Editing a nanobody against LYR motif-containing protein 2

The target was LYR motif-containing protein 2 from Pyroglyphidae.

Target sequence: MSRRRLQDNTLSLFHFIRRQRTLSLYRQFFRLIQKIDNKQQRMEIRNWIREEFYNMKHITDKELIDMNLTRGNNALKELENFLRQSHAFKD

Starting nanobody, numbered sequentially along the chain: QVQLQQSGGGLVQAGGSLRLSCAASGRNFIIFAMGWFRQAPGKEREFVGGIDLFLGSTTYADSVRGRFTISRDDAKATVYLQMNSLKPEDTAVYYCATSLRVRSDFREEDLDIWGQGTQVTVSS

Co-folded model of the target and the binder:
Amino acid sequence: MSRRRLQDNTLSLFHFIRRQRTLSLYRQFFRLIQKIDNKQQRMEIRNWIREEFYNMKHITDKELIDMNLTRGNNALKELENFLRQSHAFKD
Amino acid sequence: QVQLQQSGGGLVQAGGSLRLSCAASGRNFIIFAMGWFRQAPGKEREFVGGIDLFLGSTTYADSVRGRFTISRDDAKATVYLQMNSLKPEDTAVYYCATSLRVRSDFREEDLDIWGQGTQVTVSS
């Protein structure tokens, strides 16, 4: 009884916390992308990021969710660095 | 309006080296990848190598692996093809090319912007 119930509650809490982290990461990507000066490329990058997060929506495996969040946080930093080096931001 | 300006070709003896340059110009355009291609007289254009400018990874055709190296100078918006141990078979017009899309392969049909071409001639 208690072990199965604790596991169910832990999985629910796990997914809730990871959902909040995913939403926060998504908003950070959008804030970064809005700084891009070229309208066409800004839209393409926005669509790419939206697609990536949509594809993650159906993943329920705990290890894959954590790996994707780690990869996403690293990708956010790398994308910002790349856009700065490319002089992509609005003046 | 994005343009790719090539330079650095010429005539060189077998065993020698050349460095080709591909400089991107144009306002507010992000280049995510750059490919190098070559076309010898009477032959189809072939892939030489490419660089993913976001991830930094490179790939090369088997015929040039170990002899050619792709590098970049982000401050100059320039990608280089360093060609070492040149052979007469490397004689061709060399082209750099990129895609207008964020995600692109180095497939020739997916590349939208091409440099003007640079002749490389390797004498025996």

Every structure and binding effect described here was predicted by computer rather than measured.

Under the first round's nanobody edits, Ile31Val and Phe32Ile, predicted affinity fell far below that of the starting design, the initial baseline. Both positions lie in the CDR1 loop, where Phe32 had rested against the target's Ile45 and Phe82, and Ile31 had grazed Phe82. The variant had no reliable pose. Smaller side chains may have left this hydrophobic patch poorly covered.

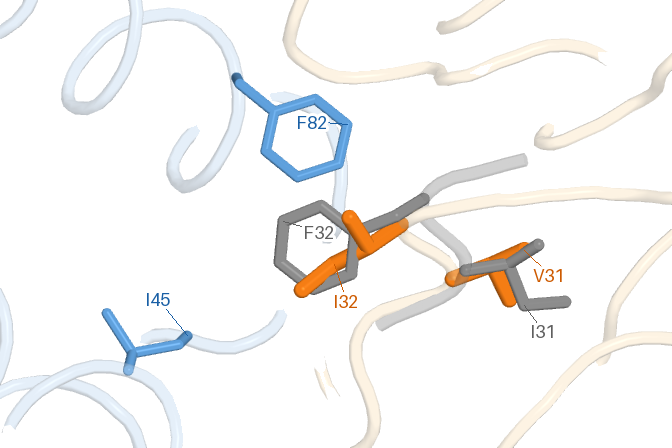
Phe32Ile and Ile31Val near the target's Ile45 and Phe82, with old side chains gray, new ones orange and target residues blue. These views use one predicted model apiece and draw its polar contacts as dashes; the text goes by what most predictions agree on, which may be fewer bonds.

Swapped into the baseline, Phe32Tyr and Leu53Tyr greatly impaired predicted binding. Phe32 and the CDR2 residue Leu53 had both leaned on the target's Phe82. A hydroxyl can be costly to bury among nonpolar groups, but with no trustworthy pose, neither tyrosine could be singled out.

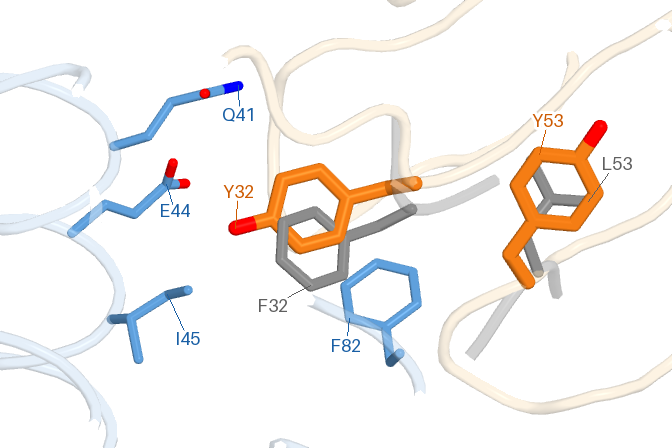
Phe32Tyr and Leu53Tyr with the target's Gln41, Glu44, Ile45 and Phe82.

In round three's variant, Phe29Trp with Arg101Lys, predicted recognition of the target was poorer than in the baseline. Phe29 had lain against the target's Gln41, while Arg101, in CDR3, had only brushed Glu44. Lysine preserved the charge and tryptophan added bulk, but the placement was too uncertain to show which mattered.

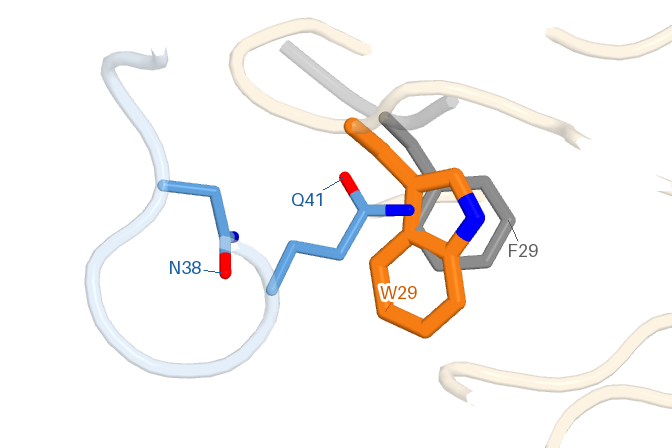
Phe29Trp beside the target's Asn38 and Gln41.

Predicted affinity for the Ile30Lys, Phe54Leu and Leu100Ile variant went down. Ile30 had nestled among the target's Gln41, Phe82, Leu83 and Ala88, with a backbone hydrogen bond to Gln41. Phe54 had covered the target's Trp48, Glu78, Leu79 and Phe82, whereas Leu100 had hardly reached Glu44. No convincing pose emerged, and a charge in Ile30's largely nonpolar site was one plausible cause.

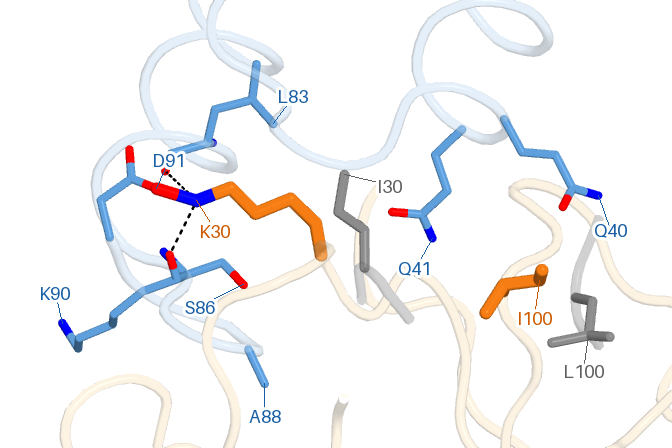
Ile30Lys and Leu100Ile with target residues including Gln41, Leu83 and Ala88.

Under Ile31Leu, Phe54His and Arg103Met, modelled affinity dropped. Histidine made position 54 more polar, methionine could not form Arg103's salt bridge with the target's Glu51, and leucine reshaped a side chain at the edge of the interface. Any of these might have contributed, since the complex could not be modelled with confidence.

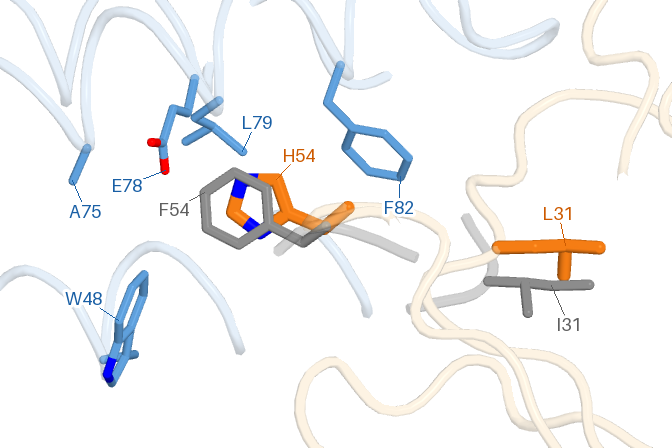
Phe54His and Ile31Leu with the target's Trp48, Ala75, Glu78, Leu79 and Phe82.

Round six put Ile30His, Ile31Phe, Phe54Val and Arg101Tyr into the baseline, and predicted binding suffered badly. The pose was again unresolved. A polar ring in place of Ile30 and a short valine in place of Phe54 could both have weakened the packing around the target's Phe82.

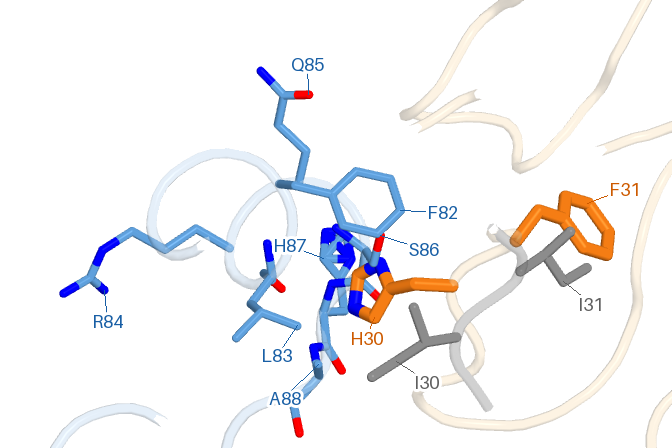
Ile30His and Ile31Phe, laid onto the baseline's pose, along the target's stretch from Phe82 to Ala88.

In the variant carrying Asn28Asp, Leu100Ser, Arg103Ser and Leu111Phe, predicted recognition was far poorer. Asn28 had sat against the target's Asp37 and made a backbone hydrogen bond to Asn38, so aspartate may have brought like charges together. Serine at 103 also gave up the salt bridge, while Leu111 had had no stable contact to lose. No dependable pose was available to test these ideas.

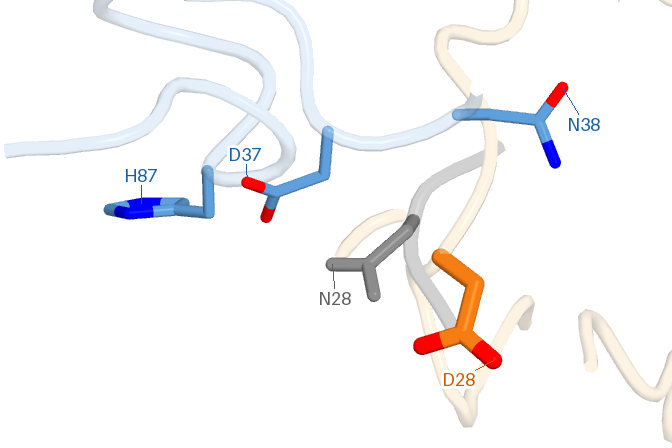
Asn28Asp near the target's Asp37, Asn38 and His87.

Predicted affinity for the Phe29Ile, Leu53Tyr and Phe54Leu variant stayed about the same, and the baseline was retained. Ile29 touched the target's Asn38 instead of Gln41, Tyr53 still met Phe82, and Leu54 kept Trp48 and Phe82 but lost Glu78 and Leu79. Elsewhere, the nanobody's Ile30 reached Ile36 and its Arg101 settled against Glu44, while Asn28 lost its hydrogen bond. Gains and losses may have cancelled. That Tyr53 and Leu54 were tolerated here cast suspicion on their companion edits in rounds two and four.

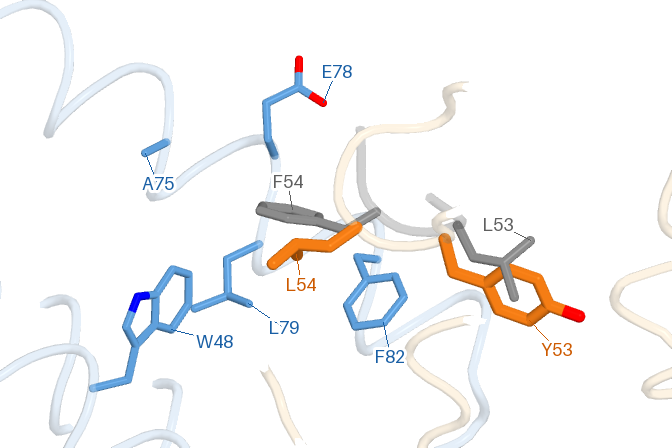
Phe54Leu and Leu53Tyr with the target's Trp48, Ala75, Glu78, Leu79 and Phe82.

Under Leu53Phe, Phe54Met and Arg101Ser, predicted affinity went up, and this variant became the baseline. Phe53 stayed on the target's Phe82, and Met54 held Trp48 and Phe82 without reaching Glu78 or Leu79. Ser101 formed a hydrogen bond with the target's Glu44, which arginine had scarcely touched, and the nanobody's Ile30 added contact with Ile36. A short hydroxyl side chain may have suited that carboxylate, though the three edits shared the credit.

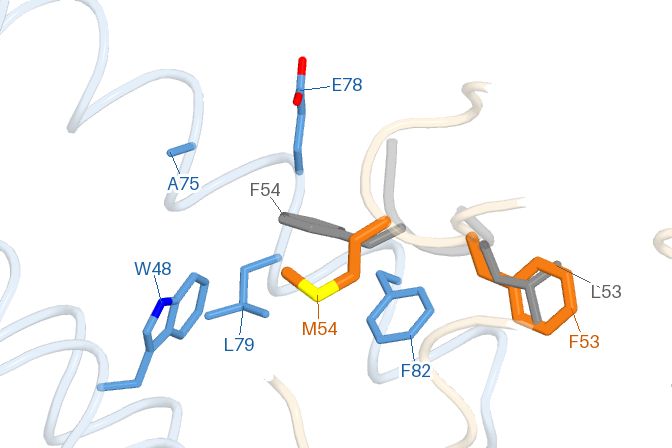
Phe54Met and Leu53Phe with the target's Trp48, Ala75, Glu78, Leu79 and Phe82.

Swapped into the new baseline, Asn28Ile, Ile30Val, Ile31Leu and Phe32Lys severely impaired predicted binding. This CDR1 rewrite shortened Ile30, replaced the polar residue beside the target's Asp37, and put a charge where Phe32 had covered Ile45 and Phe82. The lysine looked especially ill suited, but no credible pose was found.

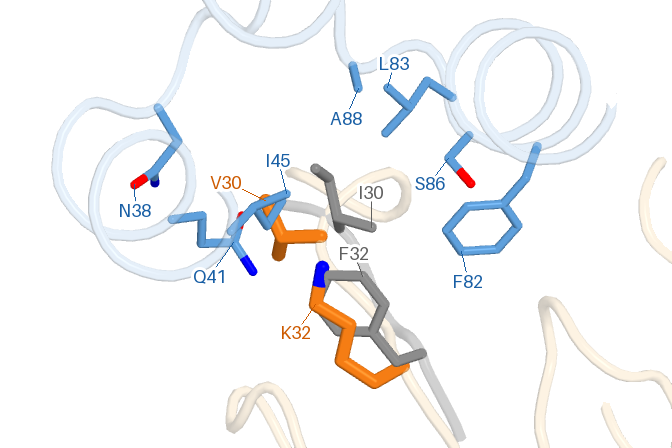
Ile30Val and Phe32Lys, laid onto the baseline's pose, with target residues including Gln41, Ile45, Phe82 and Leu83.

In round eleven's variant, with Met54Phe, Ser57Thr and Arg103Tyr, predicted recognition was much poorer, and the placement was uncertain. Met54 had lain on the target's Trp48 and Phe82, but neither Ser57 nor, in this baseline, Arg103 had held a lasting contact. The old contacts did not explain so large a loss.

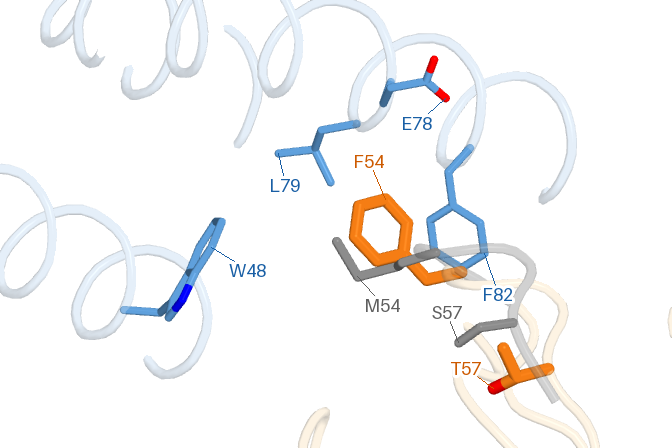
Met54Phe and Ser57Thr with the target's Trp48, Glu78, Leu79 and Phe82.

Predicted affinity for the Met54Phe and Val102Ile variant was about unchanged, so the baseline stood. Phe54 met the same target residues as methionine had. Ile102, like valine, lay against the target's Glu44, Ile45 and Trp48, and it added a backbone hydrogen bond to Glu44. The pose shifted, with the nanobody's Phe32 reaching Gln41 and its Asn28 trading the bond to Asn38 for bonds to Asp37 and His87. These rearrangements apparently brought no net gain.

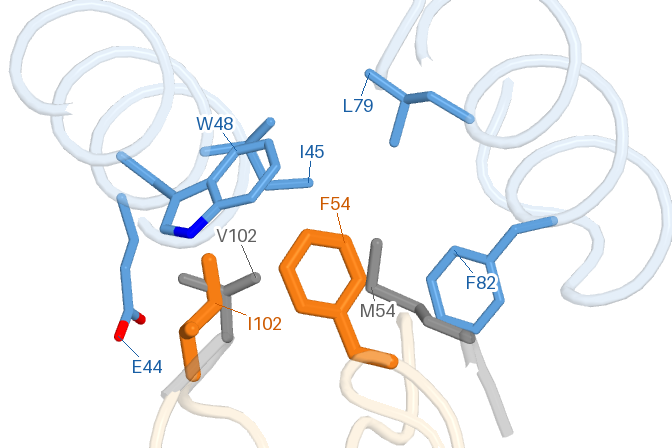
Val102Ile and Met54Phe with the target's Glu44, Ile45, Trp48, Leu79 and Phe82.

Under Met54Phe, Arg103Tyr, Asp105Gly and Leu111Phe, predicted affinity rose, giving a new baseline. Phe54 kept the target's Phe82 and exchanged Trp48 for Leu79. Where arginine had made no stable contact, Tyr103 lay against the target's Glu44, Trp48 and Glu51, hydrogen bonding to Glu51 and the Trp48 backbone. A ring tipped with a hydroxyl suits such a mixed aromatic and acidic surface. Positions 105 and 111 stayed out of steady contact. Yet round eleven had included the same Phe54 and Tyr103, so context evidently mattered: Thr57 may have hurt there, or Gly105 and Phe111 may have helped indirectly here.

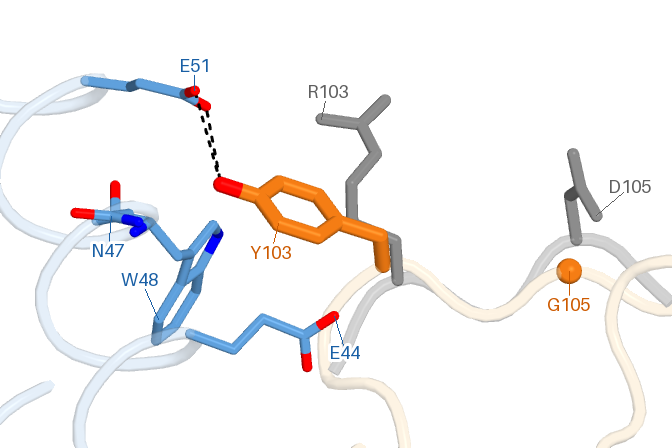
Arg103Tyr and Asp105Gly with the target's Glu44, Asn47, Trp48 and Glu51.

Introduced into that baseline, Ile30Leu and Tyr103Asp sharply weakened predicted binding. Leu30 kept most of isoleucine's contacts, losing only the packing against the target's Gln41. Asp103 retained none of tyrosine's, and the neighbouring Val102 lost its backbone bond to the target's Glu44 and its contact with Ile45. A short, negative side chain near two target glutamates seemed the likelier cause.

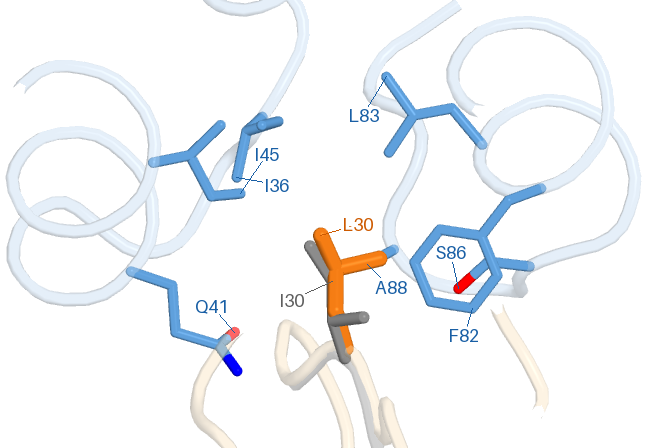
Ile30Leu among target residues including Ile36, Gln41, Phe82, Leu83 and Ala88.

In the Phe29His, Ser101Tyr and Tyr103Asn variant, predicted recognition fell far below the baseline's. His29 skimmed the target just as phenylalanine had. Tyr101 gave up serine's hydrogen bond to the target's Glu44, instead resting on Glu44 and Gln40 and bonding to Gln40, while the nanobody's Phe32 gained Gln41. Asn103 held no stable contact, and Val102 suffered the same losses as in the previous round. Because asparagine is neutral, this suggested that losing tyrosine's ring and reach mattered apart from any charge repulsion.

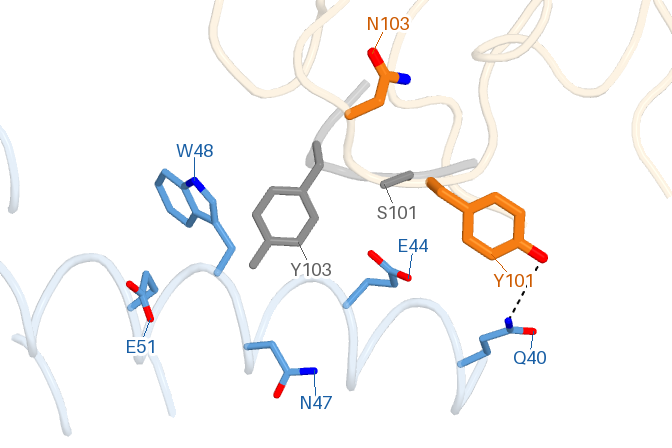
Tyr103Asn and Ser101Tyr with the target's Gln40, Glu44, Asn47, Trp48 and Glu51.

Predicted affinity for the Phe53Tyr and Phe54Tyr variant went up, and it took over as the baseline. Tyr53 remained on the target's Phe82, and Tyr54 added Trp48 to its contacts with Leu79 and Phe82. In CDR3, Tyr103 gained a hydrogen bond to the target's Asn47, although Val102 let go of Ile45. Neither new hydroxyl showed a hydrogen bond to the target, so the benefit may have come from better seating of the rings.

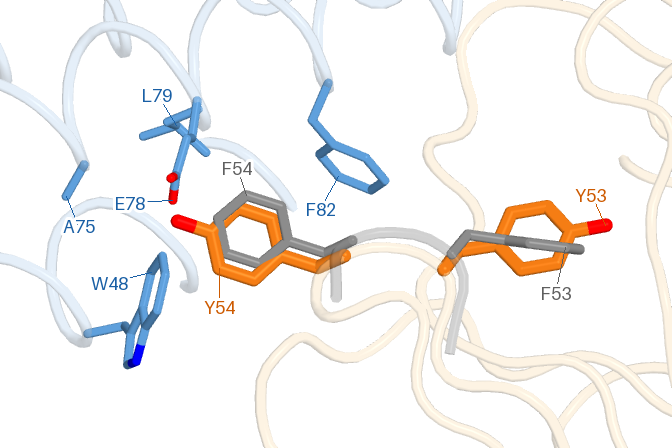
Phe54Tyr and Phe53Tyr with the target's Trp48, Ala75, Glu78, Leu79 and Phe82.

Under Ile30Ser and Leu100Met, predicted affinity fell steeply, and no reliable pose remained. Ile30 had filled the space among the target's Ile36, Gln41, Phe82 and Ala88, which a small, polar serine would probably leave underfilled. Leu100 had been bonding to the target's Gln41 through its backbone, an interaction that methionine could in principle preserve.

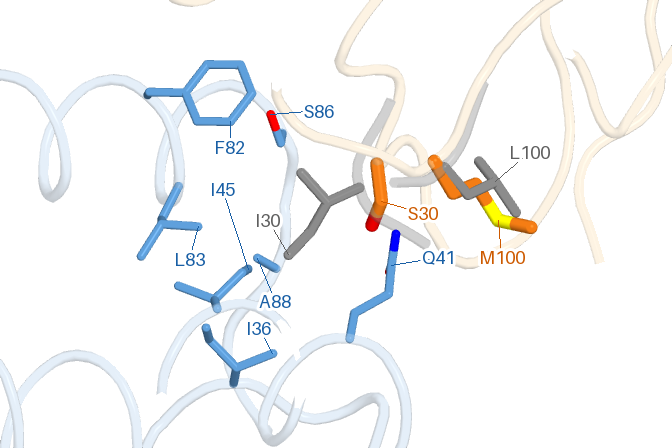
Ile30Ser and Leu100Met, laid onto the baseline's pose, with target residues including Ile36, Gln41, Phe82 and Ala88.

Swapped into the baseline, Arg27Tyr, Phe29Tyr, Tyr54Gly and Leu100Val greatly impaired predicted binding. Arg27 and Phe29 had touched the target only lightly, and branched valine might have disturbed Leu100's backbone bond. Glycine removed the ring that had spanned the target's Trp48, Leu79 and Phe82. That was the most obvious loss, although the uncertain pose left it an inference.

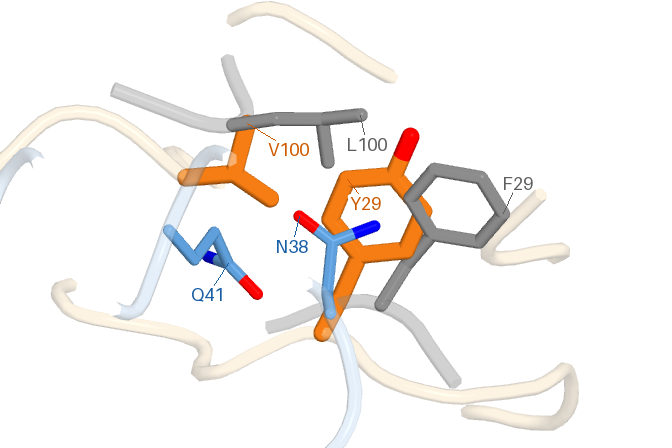
Phe29Tyr and Leu100Val near the target's Asn38 and Gln41.

The best design overall came from round sixteen, and differed from the start by Leu53Tyr, Phe54Tyr, Arg101Ser, Arg103Tyr, Asp105Gly and Leu111Phe. It was predicted to bind far better than the starting nanobody, with a moderately confident interface.

Final sequence: QVQLQQSGGGLVQAGGSLRLSCAASGRNFIIFAMGWFRQAPGKEREFVGGIDYYLGSTTYADSVRGRFTISRDDAKATVYLQMNSLKPEDTAVYYCATSLSVYSGFREEDFDIWGQGTQVTVSS

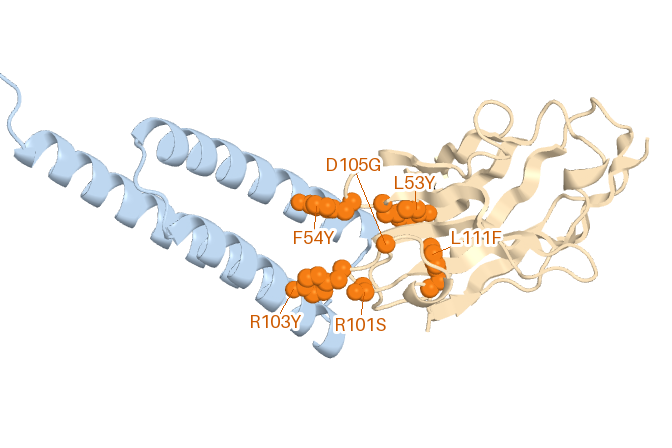
The final complex, with the target pale blue, the nanobody pale orange and side chains that differ from the start as orange spheres.

For this target, the predictions favored covering the hydrophobic helical surface around Phe82 with the nanobody's Ile30, Phe32, Tyr53 and Tyr54. Position 30 appeared to need a sizeable aliphatic side chain and position 32 a phenylalanine, and no variant that altered either improved. Positions 53 and 54 accepted several hydrophobic residues but did best as a pair of tyrosines. Along the target's Gln41 to Glu51, the predictions favored packing mixed with hydrogen bonds: the backbones of the nanobody's Ile30 and Leu100 to Gln41, Ser101 and Val102 at Glu44, and Tyr103 reaching Asn47, Trp48 and Glu51.

They disfavored charged or polar replacements at nanobody positions 30 and 32, very small residues at 54, short polar residues at 103, and possibly an acid at 28 facing the target's Asp37. Because every round combined edits, these preferences were inferences from groups of changes, and whether any design really binds remained unknown.